# Tuning a minibinder against a molybdopterin synthase subunit

The starting design was a helical minibinder of 94 residues. Its target was the molybdopterin synthase sulfur carrier subunit from an unclassified alphaproteobacterium. All structures and outcomes here were computed, not measured, with each mutation's effect inferred from the modelled interface.

Target sequence: MVKILYFSWVRDKINKEQEDIFLPKNILTVKDLCQWLVKNNSSYATIFKNTKLIKVAINQEYASFNDLIKDTDEIAFFPPVTGG

Starting design: VEELRRASERLLREVSRGLGRLTPREMRRIVERFIERALGGRRLSPRAEAALRIIRTGFAIIAIAPDDIDVEEMMRSMESSLENLARIVEEEDQ

Predicted starting complex, target first:
Amino acid sequence: MVKILYFSWVRDKINKEQEDIFLPKNILTVKDLCQWLVKNNSSYATIFKNTKLIKVAINQEYASFNDLIKDTDEIAFFPPVTGG
Amino acid sequence: VEELRRASERLLREVSRGLGRLTPREMRRIVERFIERALGGRRLSPRAEAALRIIRTGFAIIAIAPDDIDVEEMMRSMESSLENLARIVEEEDQ
């Protein structure tokens, strides 16, 4: 199962610190995962509409939304410092 | 539980002193030392393991992305997460 962790205001918007997801076989990238999450719950749309304001790490390493994921990964979403 | 809270205070102080200078490897070492000292003799429930996962990853983010996050906000979040771990352990020890 993929573990998803949410930090700071991302956690507050989703009202979860973490969740476990069985990764569908058609989900290959972080971006694919985000689109799938939005489909399952509209509250994710608020967060992922503006992915420029969201950062991601895979297994405690900085990552990109285009990076591939596996069903054993830990994926953390956290906000960047504001606006630059 | 008292020992866990004292260990959490030491962890927060150590991280605060090293903000902006700690490498990801150094941060991981600090966090794993905390876990070993505070919890090494315990069997941990799934709830406690989940709480630790948040703690491990949150401090790792501080080390990998210090210039890209609001570090003060993240440190406050980690303090809250450490207190949550202490509460879980306290509840399970009764």
């Amino acid at each position: 199962m993929v573990k998803i962790l949410y930090f700071s205001w991302v956690r507050d918007k989703i009202n979860k610190e973490q969740e476990d997801i069985f990764l569908p076989k058609n989900i290959l990238t972080v971006k694919d995962l985000c689109q799938w999450l939005v489909k399952n719950n509209s509250s994710y749309a608020t967060i992922f509409k503006n992915t420029k304001l969201i950062k991601v790490a895979i297994n405690q390493e900085y990552a990109s939304f285009n990076d591939l994921i596996k069903d054993t990964d830990e994926i953390a979403f956290f906000p960047p410092v504001t606006g630059g | 539980v008292e020992e866990l809270r004292r260990a959490s205070e030491r962890l927060l102080r150590e991280v605060s002193r090293g903000l902006g200078r700690l490498t990801p490897r150094e941060m991981r070492r600090i966090v794993e030392r905390f876990i070993e000292r505070a919890l090494g003799g315990r069997r941990l429930s799934p709830r406690a393991e989940a709480a630790l996962r948040i703690i491990r990853t949150g401090f790792a983010i501080i080390a990998i992305a210090p210039d890209d996050i609001d570090v003060e906000e993240m440190m406050r979040s980690m303090e809250s997460s450490l207190e949550n771990l202490a509460r879980i352990v306290e509840e399970e020890d009764q």

The binder's third helix lay across the target's strands, with Arg53, Ile54, Thr57 and Ile61 covering a patch around the target's Leu5 and Phe7. The end of that helix and the following loop met the target's Tyr62, Phe78 and Val81, while the fourth helix reached its Phe7, Ser8 and Arg11. Each new design was built from the best one so far, called the working design.

## 1. Ile54→Phe and Gly58→Ser

Both mutations fell in the binder's third helix. Ile54 rested against the target's Leu5, Phe7, Glu17 and Gln18, while Gly58 only grazed Phe7. Adding the pair was predicted to make binding weaker.

Phe54 kept the other neighbors but lost Gln18, and Ser58 gained nothing. A rigid ring may have fitted less well than branched isoleucine, though either mutation could have been responsible.

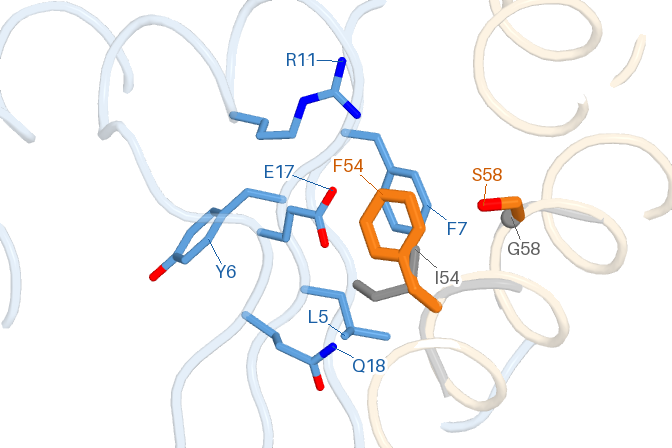
Ile54→Phe and Gly58→Ser near the target's Leu5, Phe7, Glu17 and Gln18, with old side chains in gray, new ones in orange and target residues in blue. Here and below, any dashes link polar atoms that lie close in one sampled model; the discussion ignores those that don't recur across predictions.

## 2. Arg53→Phe

The binder's Arg53 lay along the target's Lys3, Leu5 and Glu74. It formed a salt bridge with Glu74 and a hydrogen bond to Gln18, despite the nearby positive charge of Lys3. Next to the working design, the phenylalanine variant was expected to bind worse.

The ring kept the packing and removed the like-charge pairing, but could make neither polar bond. The backbone hydrogen bond between the binder's Ala50 and the target's Gln18 also disappeared. Arginine's bonds were probably worth more than any repulsion cost.

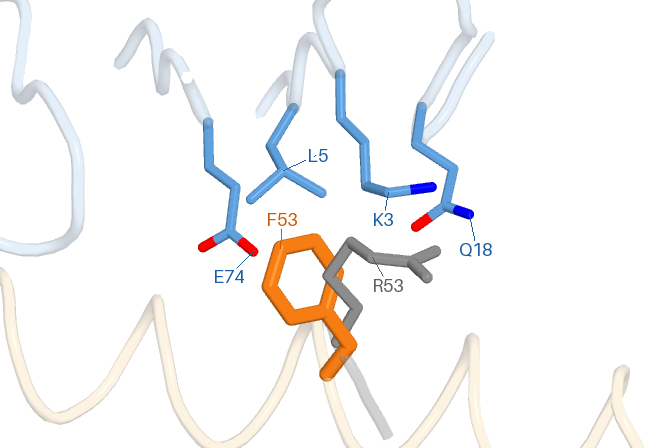
Arg53→Phe beside the target's Lys3, Leu5, Gln18 and Glu74.

## 3. Ser77→Glu

In the binder's fourth helix, Ser77 formed a hydrogen bond with the target's Arg11. Replacing it with glutamate improved predicted binding, and this became the working design.

Glu77 made a salt bridge with Arg11, leaned against the target's Ser8 and hydrogen-bonded to that residue's backbone. The binder's Met78 also settled onto the target's Phe7. Greater reach and a negative charge likely let glutamate engage both the arginine and the loop beside it.

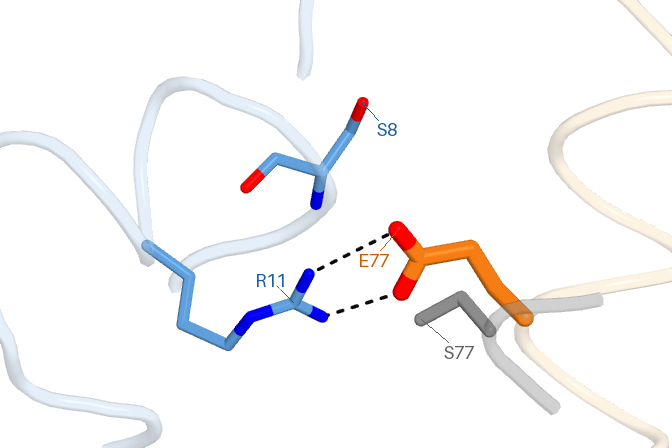
Ser77→Glu with the target's Ser8 and Arg11.

## 4. Ala65→Val

Ala65, in the binder's loop after the third helix, sat against the target's Tyr62 and Phe78. Benchmarked against the working design, the valine variant ranked lower for predicted binding.

Val65 touched the same rings, but the binder's Asp68 no longer lay against Tyr62. The added bulk may have nudged the loop out of place.

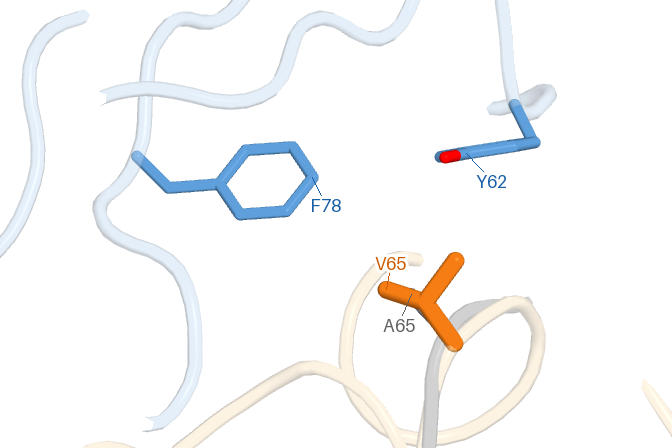
Ala65→Val next to the target's Tyr62 and Phe78.

## 5. Ile54→Tyr and Ala65→Phe

Aromatic rings replaced the binder's Ile54, on the target's Leu5 and Phe7 patch, and Ala65, beside its Tyr62 and Phe78. The model indicated that adding them should weaken binding.

Tyr54 kept isoleucine's neighbors and gained hydrogen bonds to the target's Arg11 and Tyr6 backbone. Phe65 kept its partners too, but the binder's Asp68 lost both its packing and its hydrogen bond with Tyr62, and picked up the target's Lys55. The disturbed loop echoed the valine result, suggesting crowding at position 65, although Tyr54 may have contributed.

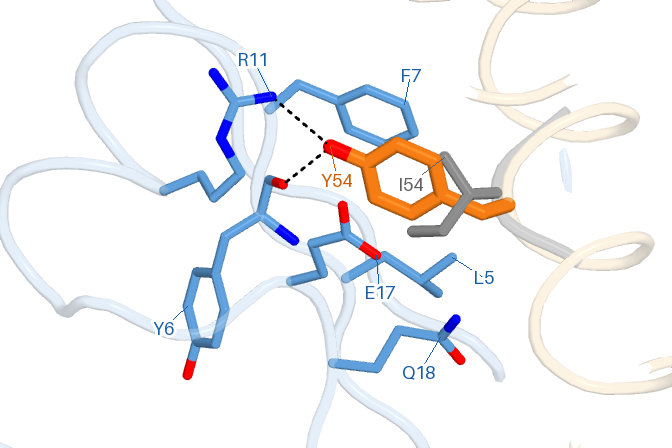
Ile54→Tyr among the target's Leu5, Tyr6, Phe7, Arg11, Glu17 and Gln18.

## 6. Ala60→Glu and Ile61→Val

In the third helix, the binder's Ala60 touched the target's Gln60, and Ile61 spanned its Phe7 and Phe78. The doubly mutated variant was predicted to bind far worse than the working design.

Glu60 stayed against Gln60 without adding a polar bond. The shorter Val61 reached Phe78 but not Phe7, and the binder's Ile54 lost Phe7 as well. Thinner coverage of that ring was a plausible cause, but the glutamate's share could not be separated.

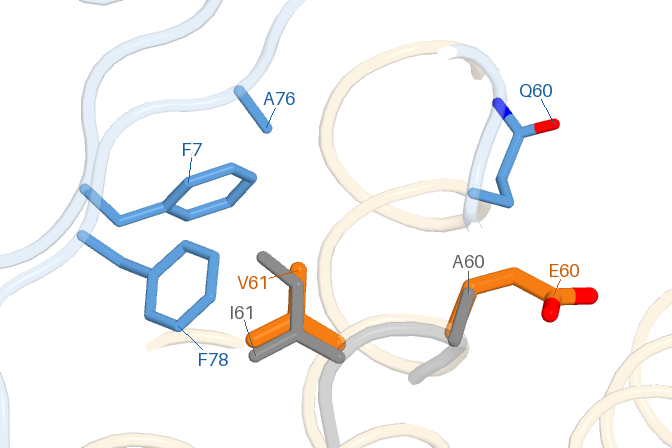
Ile61→Val and Ala60→Glu near the target's Phe7, Gln60 and Phe78.

## 7. Ile64→Leu and Glu77→Leu

The binder's Ile64 rested on the target's Glu61 and Tyr62, while Glu77 bonded to its Ser8 and Arg11. Putting leucine at both positions weakened binding in the prediction.

Leu64 kept only Glu61, and Leu77 merely brushed its surroundings. The binder's Ala65 also slipped off the target's Phe78. Losing the salt bridge probably hurt, given the earlier gain from glutamate, and looser packing around Tyr62 may have added to it.

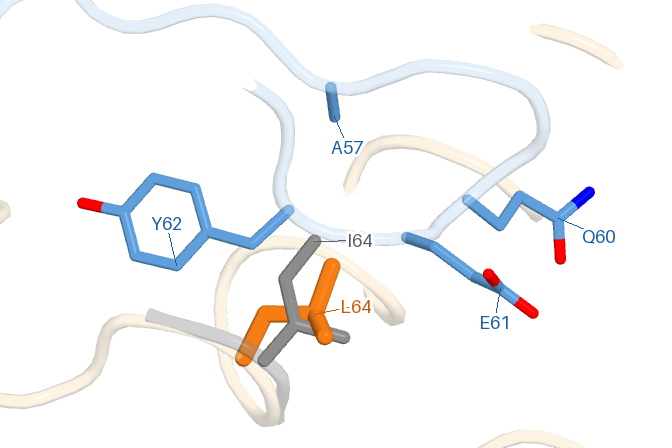
Ile64→Leu beside the target's Gln60, Glu61 and Tyr62.

## 8. Glu2→Ser and Asp67→His

Neither Glu2, in the binder's first helix, nor Asp67, in its interface loop, had a lasting contact with the target. Against the working design, the variant with serine and histidine ranked far higher for predicted binding, and both mutations were carried forward.

Ser2 stayed clear of the target, and His67 only skimmed its Val81, so the contacts did not explain the gain. Removing negative charge or changing the loop's preferred shape might have helped, but neither mutation was tested alone.

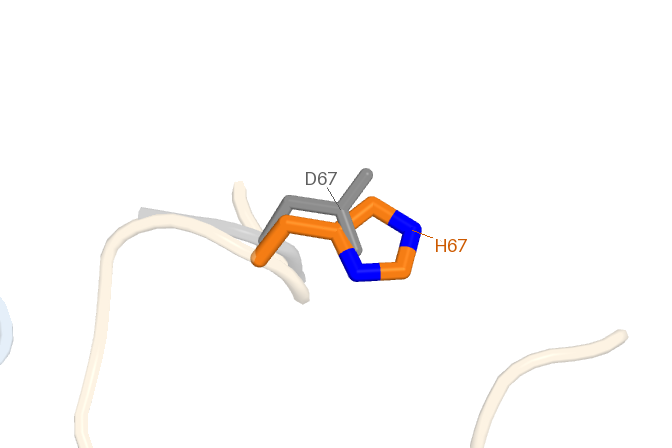
Asp67→His, with no target residue near enough to be drawn.

## 9. Gly58→Tyr

The binder's Gly58 made only glancing contact with the target's Phe7. Adding a tyrosine here was expected to make binding weaker.

Tyr58 lay against Phe7 and hydrogen-bonded to the target's Arg11, but the binder's Met74 and Met78 both lost their hold on Phe7. The new ring seems to have displaced useful packing from the fourth helix.

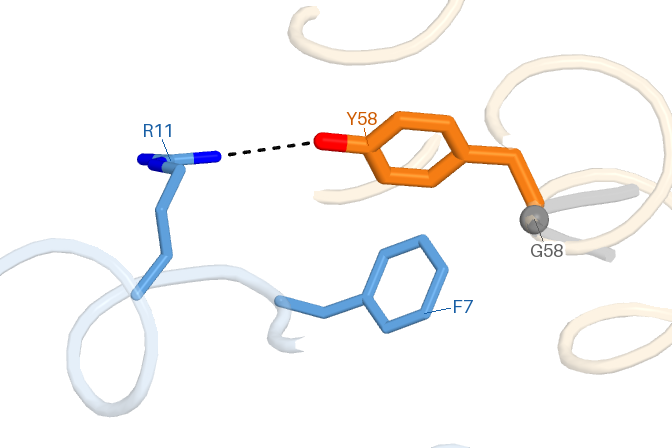
Gly58→Tyr with the target's Phe7 and Arg11.

## 10. Leu19→Val and Ser80→Arg

The binder's Leu19, in a loop, and Ser80, in the fourth helix, had no persistent target partners. With valine and arginine in their places, the variant was computed to bind about as well as the working design, which was retained.

Val19 remained away from the target. Arg80 put a positive charge near the target's Arg11, and the binder's Glu77 shifted its packing from the target's Ser8 to Phe7, with no evident net cost.

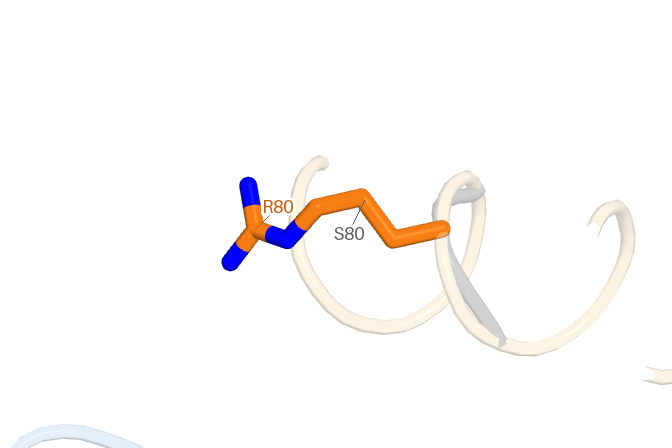
Ser80→Arg, with no target residue within drawing range.

## 11. Ile64→Val and Ile69→Met

The binder's Ile64 lay against the target's Glu61 and Tyr62, and Ile69, in the loop, against its Phe78. Together, the mutations sharply weakened predicted binding.

Val64 made only faint contact with the target's Gln60 and Tyr62, while Met69 still touched Phe78. Either a smaller side chain at 64 or a more flexible one at 69 could have loosened this end of the interface. This design alone could not distinguish them.

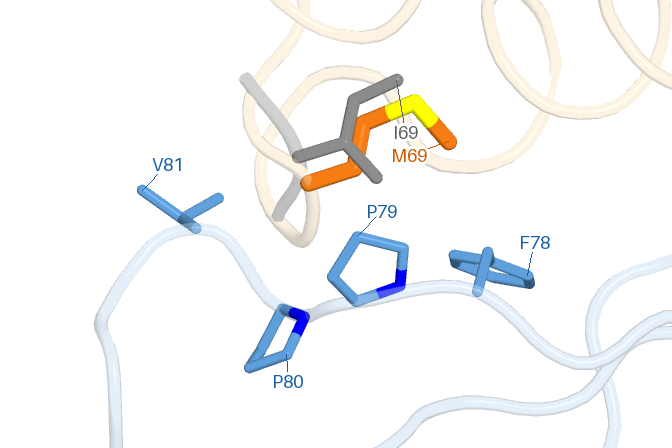
Ile69→Met near the target's Phe78, Pro79, Pro80 and Val81.

## 12. Ile69→Tyr

Here the binder's Ile69, a partner of the target's Phe78, was changed alone. The tyrosine variant ranked far below the working design for modelled binding.

Tyr69 left Phe78 for the target's Val81, and the binder's Asp68 stopped resting against Tyr62. The site appeared to suit a compact, branched side chain better than a long ring.

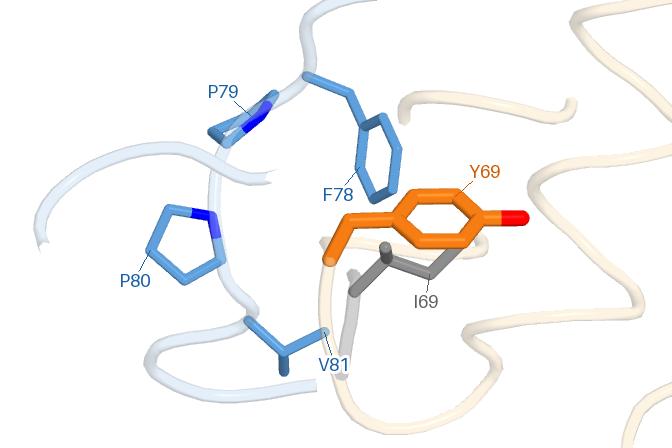
Ile69→Tyr beside the target's Phe78, Pro79, Pro80 and Val81.

## 13. Ser80→Arg

This design revisited the binder's Ser80, which had no regular target contact, while leaving Leu19 intact. Adding arginine was predicted to make essentially no difference, and it was not kept.

Arg80 again approached the target's Arg11, and the binder's Glu77 made the same shift toward the target's Phe7. Water may have screened the like charges at this edge of the interface.

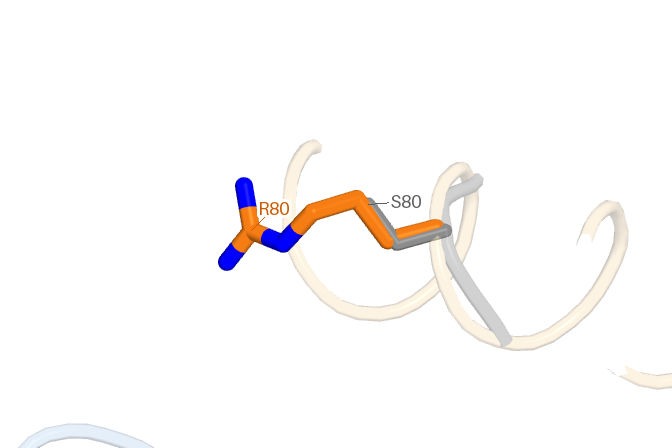
Ser80→Arg, shown without target residues because none is close enough.

## 14. Ala51→Gly and Ile69→Phe

Ala51, in the binder's third helix, lightly touched the target's Gln18, and Ile69 sat against its Phe78. Relative to the working design, this variant was expected to bind much worse.

Gly51 still grazed Gln18, and Phe69 reached both Phe78 and Val81. Elsewhere, the binder's Thr57, Glu77 and Met78 lost packing with the target's Leu5, Ser8 and Phe7, respectively. The ring may have tilted the binder, and glycine may have destabilized the helix.

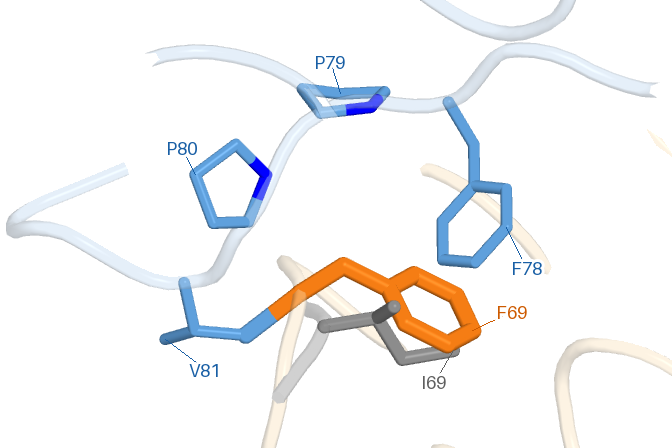
Ile69→Phe with the target's Phe78, Pro79, Pro80 and Val81.

## 15. Ser8→Gly

The binder's own Ser8 sat in its first helix, outside the interface. Changing it to glycine had no appreciable effect on predicted binding, so serine stayed.

Gly8 made no lasting target contact either. Glycine can weaken a helix, but any such cost did not show at this distance from the binding face.

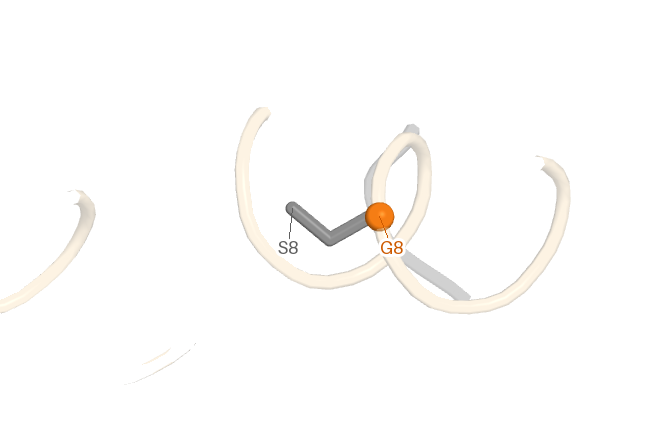
The binder's Ser8→Gly, with no target residue near enough to show.

## 16. Glu9→Arg

Next door, the binder's Glu9 also lacked a target partner. The arginine variant ranked about level with the working design in computed binding and was not adopted.

Arg9 found no partner either. The tolerated charge reversal suggested that making the binder less negative was not enough in itself to help.

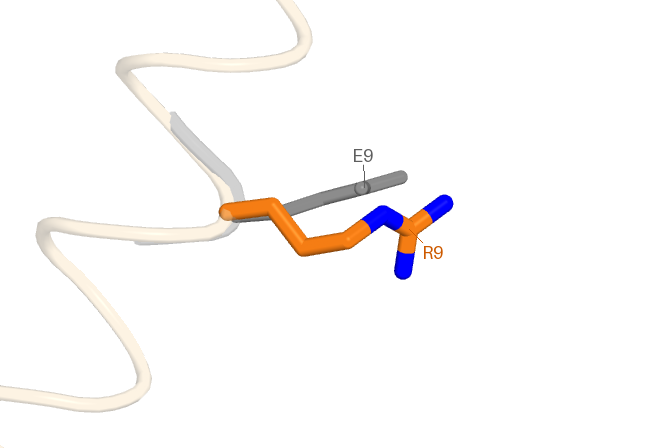
Glu9→Arg, with no target residue close enough to appear.

## 17. Ile64→Val

The binder's Ile64, against the target's Glu61 and Tyr62, was now shortened on its own. Adding valine was expected to leave binding about the same, and isoleucine was retained.

Val64 lost Glu61 but held Tyr62, perhaps the more useful partner. This pointed to Ile69→Met, alone or in combination with the valine, as the source of the large drop in design 11.

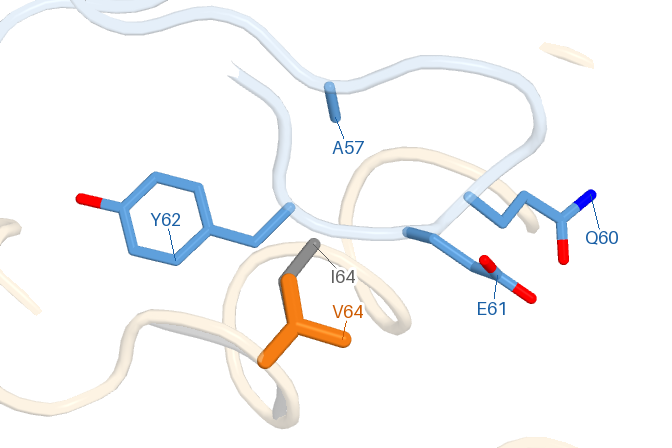
Ile64→Val near the target's Gln60, Glu61 and Tyr62.

## 18. Ile54→Val and Ala60→Val

The binder's Ile54 touched the target's Leu5, Phe7, Glu17 and Gln18, and Ala60 touched its Gln60. With valine at both positions, the variant was predicted to bind worse than the working design.

Val54 lost Leu5 and Gln18, while Val60 stayed against Gln60. The target's Glu74 gained a hydrogen bond with the binder's Thr57 but lost its salt bridge to Arg53. Valine may have underfilled position 54, though its effect was not isolated.

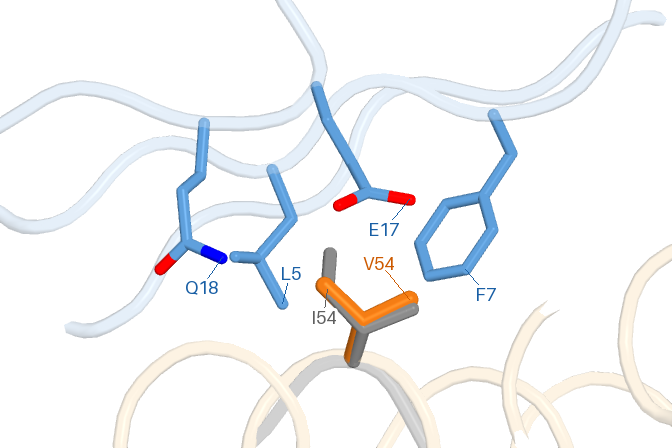
Ile54→Val among the target's Leu5, Phe7, Glu17 and Gln18.

## What this target wants from a binder

The best design was design 8, carrying Glu2→Ser, Asp67→His and Ser77→Glu. It ranked far above the start for predicted binding, with a confidently modelled interface.

Final design: VSELRRASERLLREVSRGLGRLTPREMRRIVERFIERALGGRRLSPRAEAALRIIRTGFAIIAIAPHDIDVEEMMREMESSLENLARIVEEEDQ

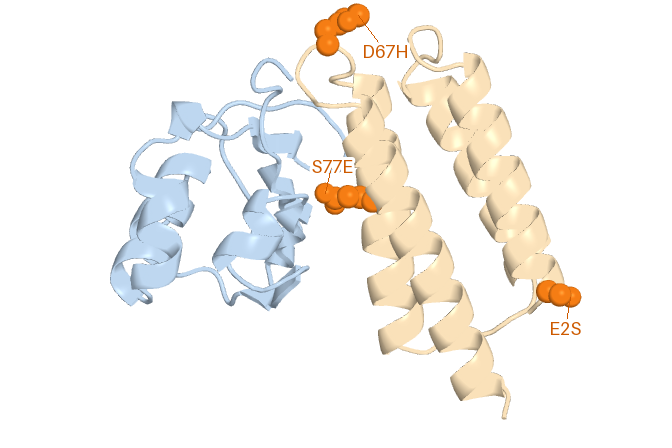
The whole final complex, with the target in pale blue, the binder in pale orange and side chains that differ from the start as orange spheres.

The predictions favored close-fitting aliphatic side chains over the target's Leu5, Phe7 and Phe78, supplied by the binder's Ile54, Ile61 and Ile69 with support from Met74 and Met78. Every design replacing Ile69 fared far worse. Replacements at 54 and 61 also fared worse, though always alongside other mutations. Position 64 accepted isoleucine or valine against the target's Tyr62.

Around that core, the predictions favored complementary charges: the binder's Arg53 for the target's Glu74, and Glu77 for its Arg11 and Ser8 loop. They also favored the Ser2 and His67 pair, for reasons the contacts left unexplained.

The changes to avoid were added bulk at the binder's Gly58 and Ala65, rings at position 69, and hydrophobic replacements for the salt-bridging residues. In these models, a larger side chain often made new contacts while disturbing existing ones, particularly around the target's Phe7 and between the binder's Asp68 and the target's Tyr62.